Engineer: The target is a polyketide cyclase from Mycobacterium.

Target sequence: MPTFTVTKRLAAPPDAVWAVLADFGNVDWIPGPSDVRVEGAGPGMRRFIAASTEKPVIETLIWIKPDERALSYEIANNPMPVSRFVAVNTVTDSADAPGESTVVWDIDYEPIGDDAAARDAMESVYGLMAGWVQDFARARSPK

Starting minibinder: MNKEEVVEKVAKKLPTKDLFIFFYVGVEQLDKLVEKYGDTLSKEEIIKKLQKKLYKMFPGYLKEIDKRIEIYKEYYDLATQ

Predicted structure:
């Protein structure tokens, strides 16, 4: 089973970063229109990213462990070249930089066709997302 | 118009968040291609490389890539001034 990991250092405290990511139904940290539809709450809840594709991109929360600052979700109708996509997202203290966070996305995926293209897409998308999460968390933190 | 103004102008026209993500990825990929090939390939050749790369990275967006390739040409002009 192929795996891919994105690890990013964020200049924001872990609780602030986790608050952004744990609020699964709120993606205001992503630039753009407020057009994401949400069904449910807690594990099993879904967020529907709007239909620029033939089918909506559906992201389903599988589990959430606030005490570990960890959650898992899957993506259906993925625009990236993958048939399976399950991420585990964790937020930890950065051991060498107090007040900063280490954010990890551990991705379990199955490529369709070009595996290098799938990895390029995941790296690019999650690199941008890390920056947006950082900016949003910092804007909402004191100082 | 500088690069940030072009990106913001285009991003505001996009109807959905998934297209915002896709557009920013495309700008990142174009910047990398310009850095690598800007001295040896024409604008048209670089944009064609970008389009082919985006087709592979986001097969779910083929029609959106075709619709929006022109804005990457505009961004290219600003990035290579």
């Amino acid at each position: 089973m192929p795996t891919f990991t994105v690890t990013k250092r964020l200049a924001a405290p872990p609780d602030a970063v986790w608050a952004v990511l744990a609020d699964f139904g709120n993606v205001d940290w992503i630039p753009g229109p407020s057009d994401v539809r949400v069904e449910g709450a807690g594990p099993g809840m879904r967020r529907f990213i709007a239909a620029s594709t033939e089918k909506p991109v559906i992201e389903t929360l599988i589990w959430i462990k606030p005490d570990e600052r960890a959650l898992s979700y899957e993506i259906a109708n993925n625009p990236m070249p993958v048939s399976r996509f399950v991420a585990v997202n964790t937020v930890t203290d950065s051991a060498d930089a107090p007040g900063e966070s280490t954010v990890v996305w551990d991705i379990d995926y199955e490529p369709i066709g070009d595996d290098a293209a799938a990895r390029d897409a995941m790296e690019s998308v999650y690199g941008l997302m890390a920056g947006w999460v950082q900016d949003f968390a910092r804007a909402r933190s004191p100082k | 118009m500088n690069k940030e103004e072009v990106v913001e102008k285009v991003a505001k026209k996009l109807p959905t968040k998934d297209l915002f993500i896709f557009f920013y990825v495309g700008v990142e990929q174009l910047d990398k291609l310009v850095e690598k090939y800007g001295d040896t390939l024409s604008k048209e050749e670089i944009i064609k490389k970008l389009q082919k790369k985006l087709y592979k990275m986001f097969p779910g967006y083929l029609k959106e890539i075709d619709k929006r390739i022109e804005i990457y040409k505009e961004y290219y002009d600003l990035a290579t001034q």

Analyst: Every structure and binding outcome here is a computed prediction, with nothing measured.

Engineer: What does E28F do, in the binder's second helix?

Analyst: Predicted affinity stays about level. Glu28 hydrogen bonds to the target's Ser124, whereas phenylalanine only grazes that serine, which suggests the bond is dispensable. The starting sequence remains the working design.

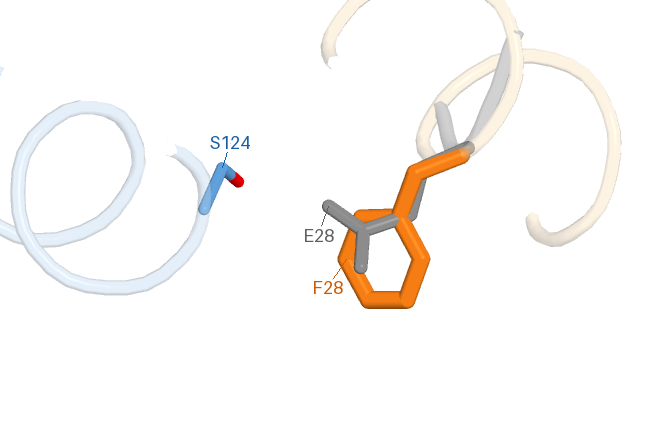
E28F beside target Ser124, with the old side chain in gray, the new one in orange and the target's residues in blue. These views use one predicted model apiece and draw its polar contacts as dashes; only those that persist from model to model count as bonds in the text.

Engineer: And M57W, in the third helix?

Analyst: It is predicted to be harmless, but brings no gain and is not kept. Met57 rests against the target's Asp120 and Ala121, and the larger tryptophan also reaches Ala117 and Ser124 on that helix. Elsewhere, contacts are both gained and lost, so the wider coverage may be offset.

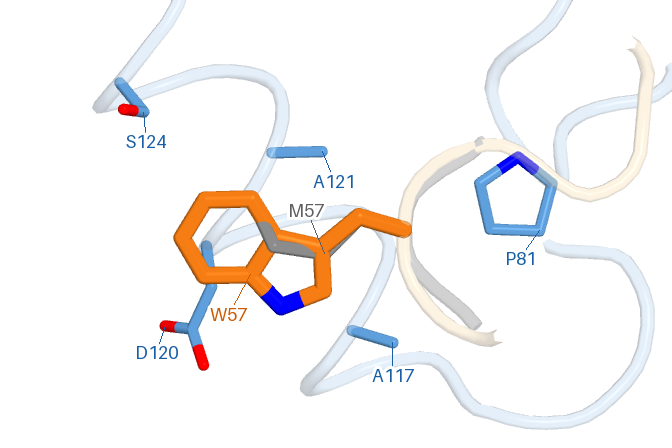
M57W with target Pro81, Ala117, Asp120, Ala121 and Ser124.

Engineer: How does L19S fare in the second helix?

Analyst: By the model, this design is about as likely to bind as the working design. Leu19 lies against the target's Ser52, while the shorter serine finds no lasting partner. That contact seems to contribute little, and leucine stays.

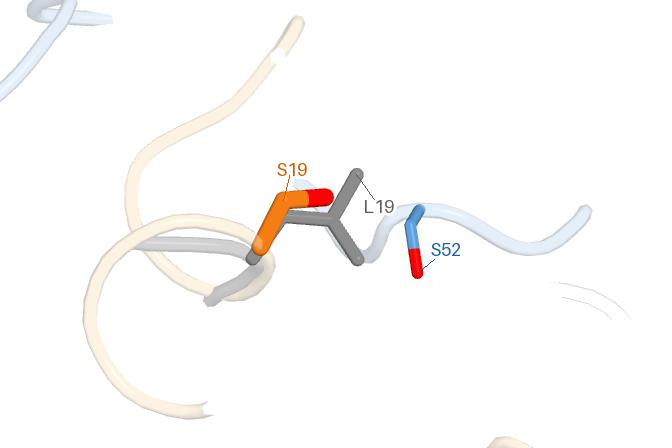
L19S with target Ser52.

Engineer: What about P59L, in the loop after the third helix?

Analyst: That gives a poorer predicted binder and is dropped. Pro59 sits against the target's Met80 and Pro81. Leucine keeps Pro81, exchanges Met80 for Ile112 and forms a backbone hydrogen bond with the target's Pro79. Next door, the binder's Phe58 shifts from the target's Ala121 toward Pro79. A bulky branched side chain may suit this meeting of loops less well than a compact ring.

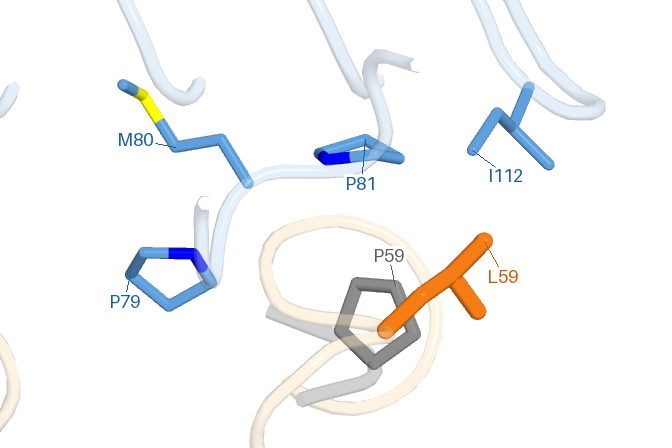
P59L among target Pro79, Met80, Pro81 and Ile112.

Engineer: What happens with K53Y, in the third helix?

Analyst: Predicted affinity falls, so lysine stays. Lys53 forms a salt bridge with the target's Asp120, while tyrosine has no charge and only brushes the target's Ser124. The binder's Glu28 also loses its bond to that serine. The cost could come from the missing charge pair or from accommodating the ring, and this design cannot separate the two.

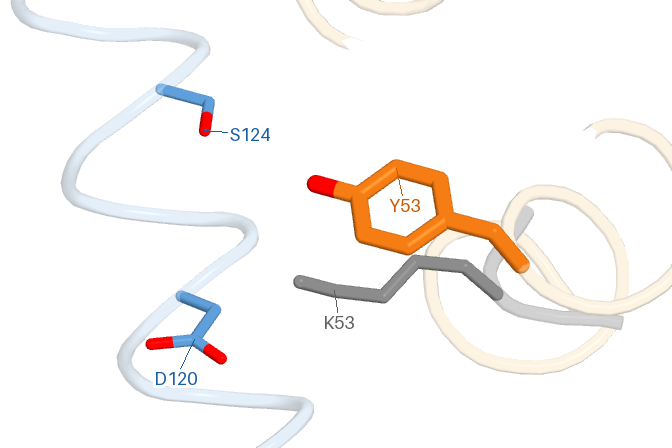
K53Y with target Asp120 and Ser124.

Engineer: And M57Y, a turn further along?

Analyst: It is neither a better nor a poorer predicted binder. Tyrosine covers the target's Asp120 and Ala121, as methionine does. This position appears to have room for aromatic rings without rewarding them, and the working design keeps Met57.

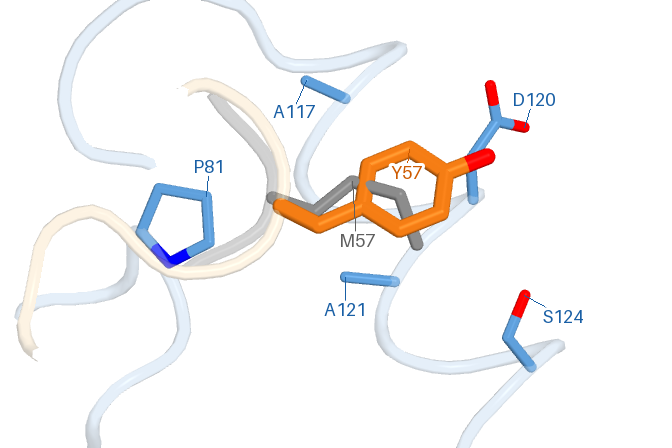
M57Y with target Pro81, Ala117, Asp120, Ala121 and Ser124.

Engineer: What comes of D18Q, early in the second helix?

Analyst: Predicted affinity hardly moves, and the edit is left out. Asp18 hydrogen bonds to the target's Ser52, while the longer, neutral glutamine leans on the target's Ile49, Ala50 and Val57. The new packing may make up for that bond and for contacts lost nearby.

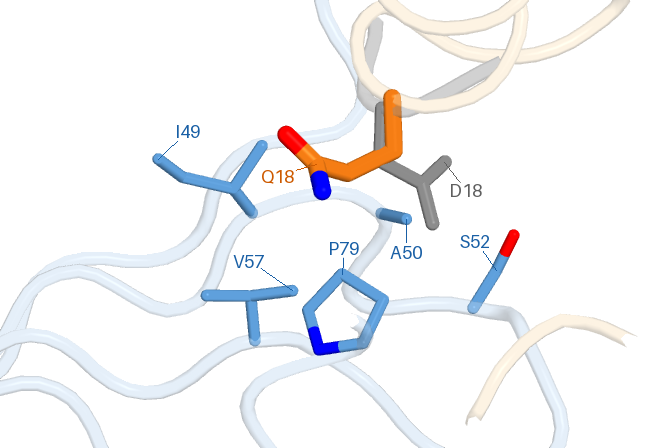
D18Q with target Ile49, Ala50, Ser52, Val57 and Pro79.

Engineer: Back in the loop, how does P59N do?

Analyst: This edit is predicted to be harmless, though proline stays. Like leucine, asparagine keeps the target's Pro81, loses Met80 and bonds to Pro79 through the backbone. Losing the proline ring or the Met80 contact therefore seems insufficient to explain leucine's result, which may owe more to its nonpolar bulk.

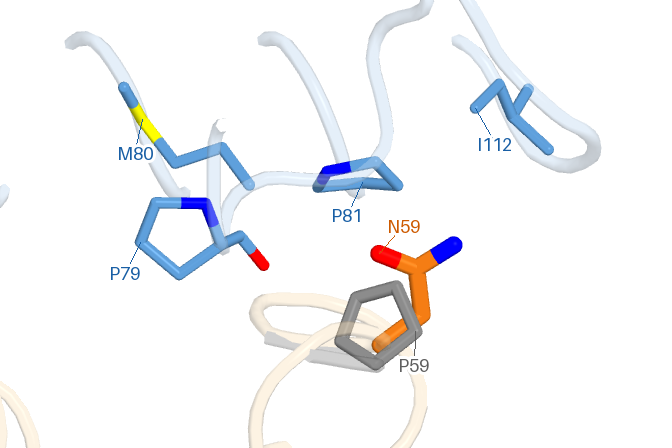
P59N among target Pro79, Met80, Pro81 and Ile112.

Engineer: And T16D, in the loop leading into the second helix?

Analyst: The model makes it no more or less likely to bind, so Thr16 remains. Both side chains touch the target's Ala50, and the added negative charge picks up no salt bridge. A few contacts lapse elsewhere, including the bond from the binder's Lys17 to the backbone of the target's Pro33, at no evident cost.

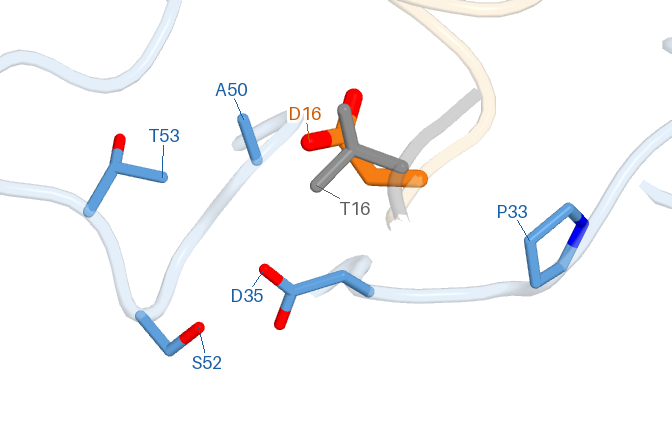
T16D with target Pro33, Asp35, Ala50, Ser52 and Thr53.

Engineer: What does V25Y do, in the middle of the second helix?

Analyst: Predicted affinity falls sharply, and the edit is rejected. Val25 nestles against Ser124, Val125 and Leu128 on a target helix. Tyrosine retains only Ser124, giving up both hydrophobic partners. The likely reason is that a site fitted to a small branched side chain cannot seat a long ring with a polar tip. A new salt bridge between the binder's Lys56 and the target's Asp114 does not rescue the design.

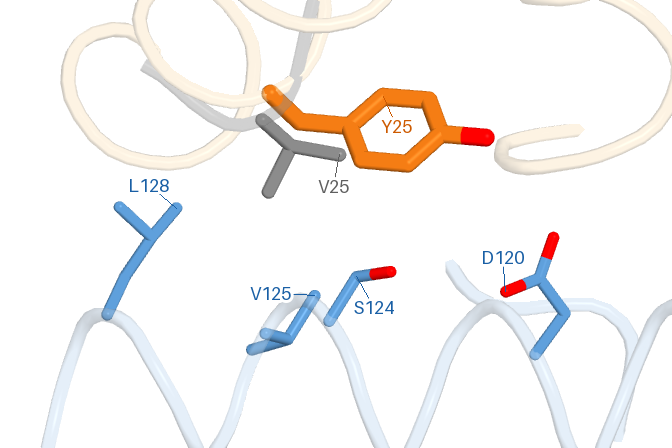
V25Y with target Asp120, Ser124, Val125 and Leu128.

Engineer: How about F20V, in the same helix?

Analyst: That makes a better predicted binder, which becomes the working design. Phe20 spreads across the target's Pro31, Gly32 and Pro33, while valine meets only Pro31. The binder's Phe58 also gains contact with the target's Pro79. The ring may crowd the target loop, with a smaller nonpolar group letting the two proteins settle together more easily.

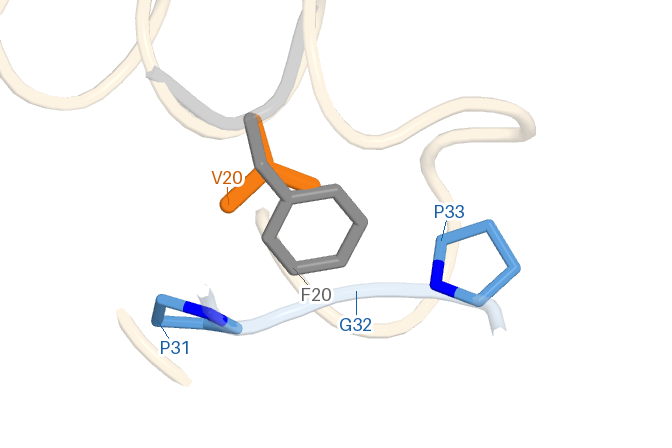
F20V with target Pro31, Gly32 and Pro33.

Engineer: With Val20 in place, what does K52E do in the third helix?

Analyst: It leaves predicted affinity much the same and is not carried forward. Neither lysine nor glutamate here engages the target consistently, which may be why reversing the charge matters little. The target's Ser52 loses a backbone bond with the binder's Asp18 and contact with the binder's Glu64, without apparent penalty.

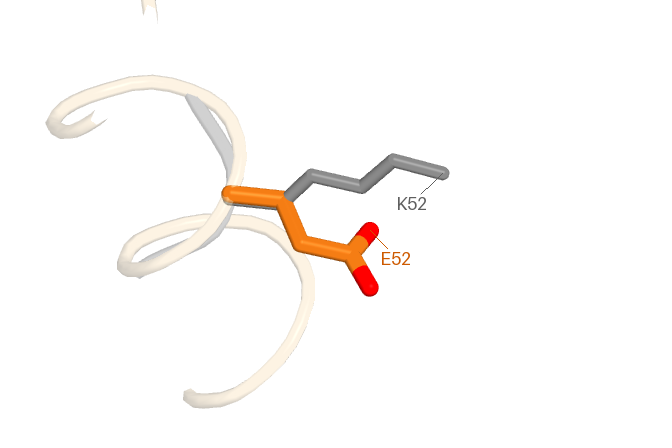
K52E, with no target residue near enough to be drawn.

Engineer: And K53M, next to it?

Analyst: It is predicted to be harmless, and the working design is unchanged. In this background Lys53 only skims the target's Asp120, and methionine makes no persistent contact. The charge looks dispensable here. Tyrosine's penalty may reflect its ring, although that edit also removes a salt bridge that this working design lacks.

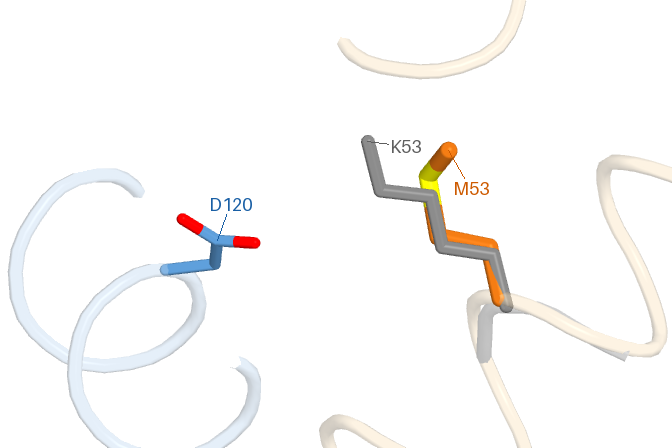
K53M with target Asp120.

Engineer: What about K56H, near the end of that helix?

Analyst: This is an equally good predicted binder, or close to it, so lysine stays. Lys56 lightly touches the target's Pro81, Asp114 and Ala117, whereas histidine hydrogen bonds to Asp114. A bond at the rim competes with water and may be worth little. The same contacts with the target's Ser52 drop away as with K52E.

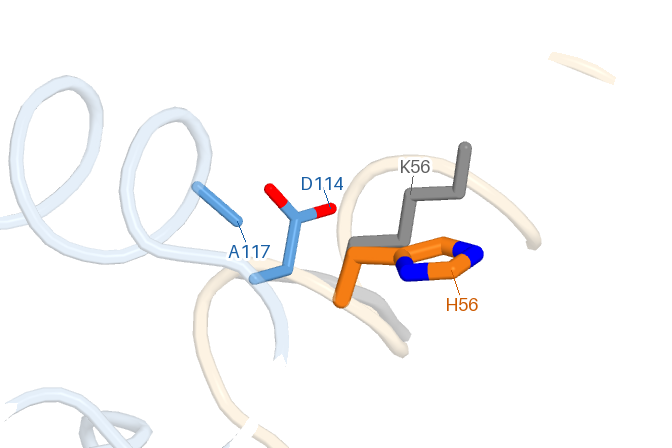
K56H with target Asp114 and Ala117.

Engineer: How does L62K fare, in the fourth helix?

Analyst: Predicted affinity rises, and Lys62 joins Val20 in the working design. Neither leucine nor lysine has a stable target partner here. Elsewhere, the binder's Thr16 gains the target's Ala51, and the binder's Lys17 trades the target's Val36 for Ile49 and a bond to the backbone of Val27. The binder's Phe58 loses the target's Pro79 and Ala121. The effect may be indirect, as these contacts do not clearly explain it.

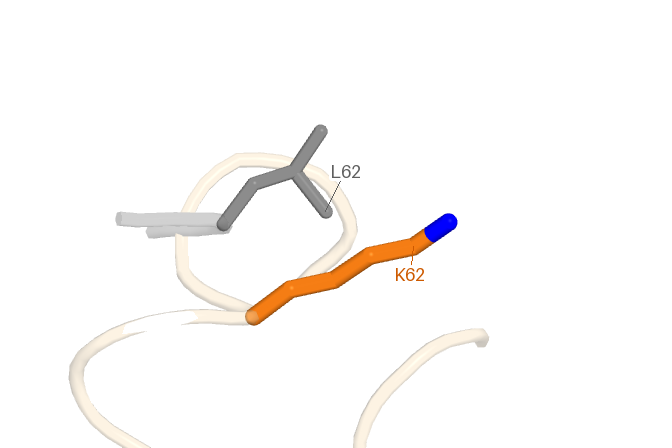
L62K, with no target residue near enough to be drawn.

Engineer: And L19F, back in the second helix?

Analyst: By the model, binding is about as likely as before, so Leu19 stays. Phenylalanine gives up leucine's contact with the target's Ser52 and finds no replacement. The binder's Thr16 and Lys17 also lose the contacts they gain with L62K, which argues against those being the source of that improvement.

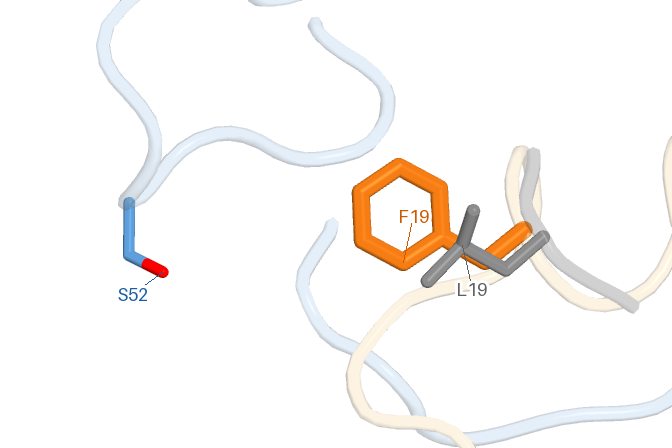
L19F with target Ser52.

Engineer: What does K56Q do in the third helix?

Analyst: Predicted affinity holds roughly steady, and the edit is not adopted. Glutamine keeps lysine's glancing contact with the target's Pro81 and Ala117 but not Asp114. The binder's Lys53 forms a salt bridge with the target's Asp120, with no clear net benefit.

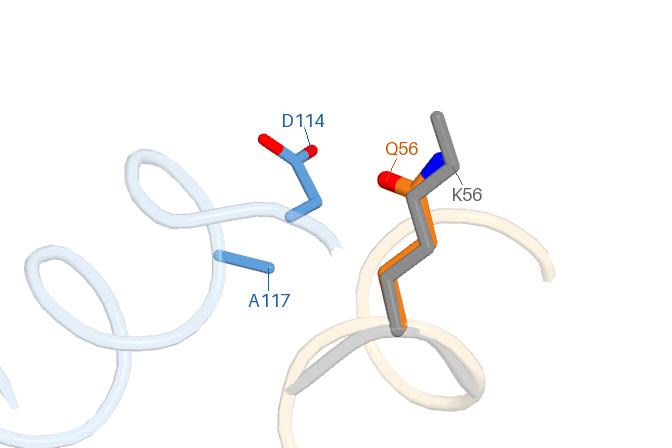
K56Q with target Asp114 and Ala117.

Engineer: Which design comes out best overall?

Analyst: The one carrying F20V and L62K. It is a far better predicted binder than the start, and its interface is modelled with confidence.

Final sequence: MNKEEVVEKVAKKLPTKDLVIFFYVGVEQLDKLVEKYGDTLSKEEIIKKLQKKLYKMFPGYKKEIDKRIEIYKEYYDLATQ

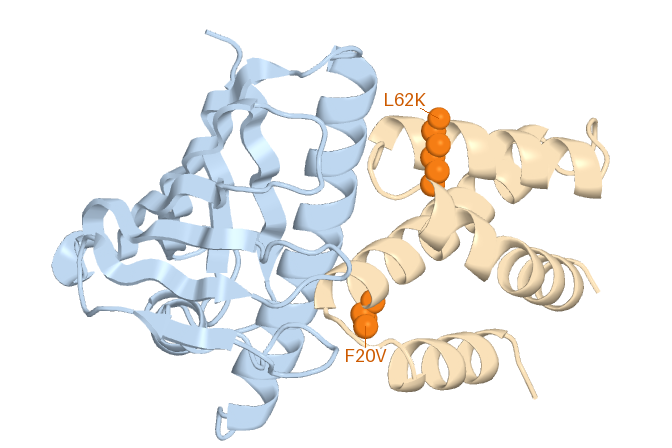
The whole final complex, with the target in pale blue, the binder in pale orange and the side chains changed by F20V and L62K as orange spheres.

Engineer: So what does this target want from a binder?

Analyst: The predictions favor a closely fitted hydrophobic face on the binder's second helix. Ile21 meets the target's Ile30, Val125 and Trp132, Tyr24 meets its Leu128 and Trp132, and Val25 meets its Ser124, Val125 and Leu128. Beside them, the binder's Lys17 hydrogen bonds to the target backbone at Val27, Ile30 and Gly32. From the binder's loop, Phe58 reaches the target's Val125, Pro59 its Pro81, and Tyr61 its Thr53 and Pro79. Of these binder positions only 25 and 59 are varied, so the case for the others rests on modelled contacts.

The clearest preferences in the binder are for a small nonpolar valine at 20 and 25, proline or asparagine at 59, and lysine over leucine at 62, away from direct contact. Positions 16, 18, 19, 28, 52, 56 and 57 tolerate the replacements tried without gaining from them. The predictions disfavor tyrosine at 25 most strongly, and also phenylalanine at 20, tyrosine at 53 and leucine at 59. On this surface, they favor a side chain that fits over one that simply covers more.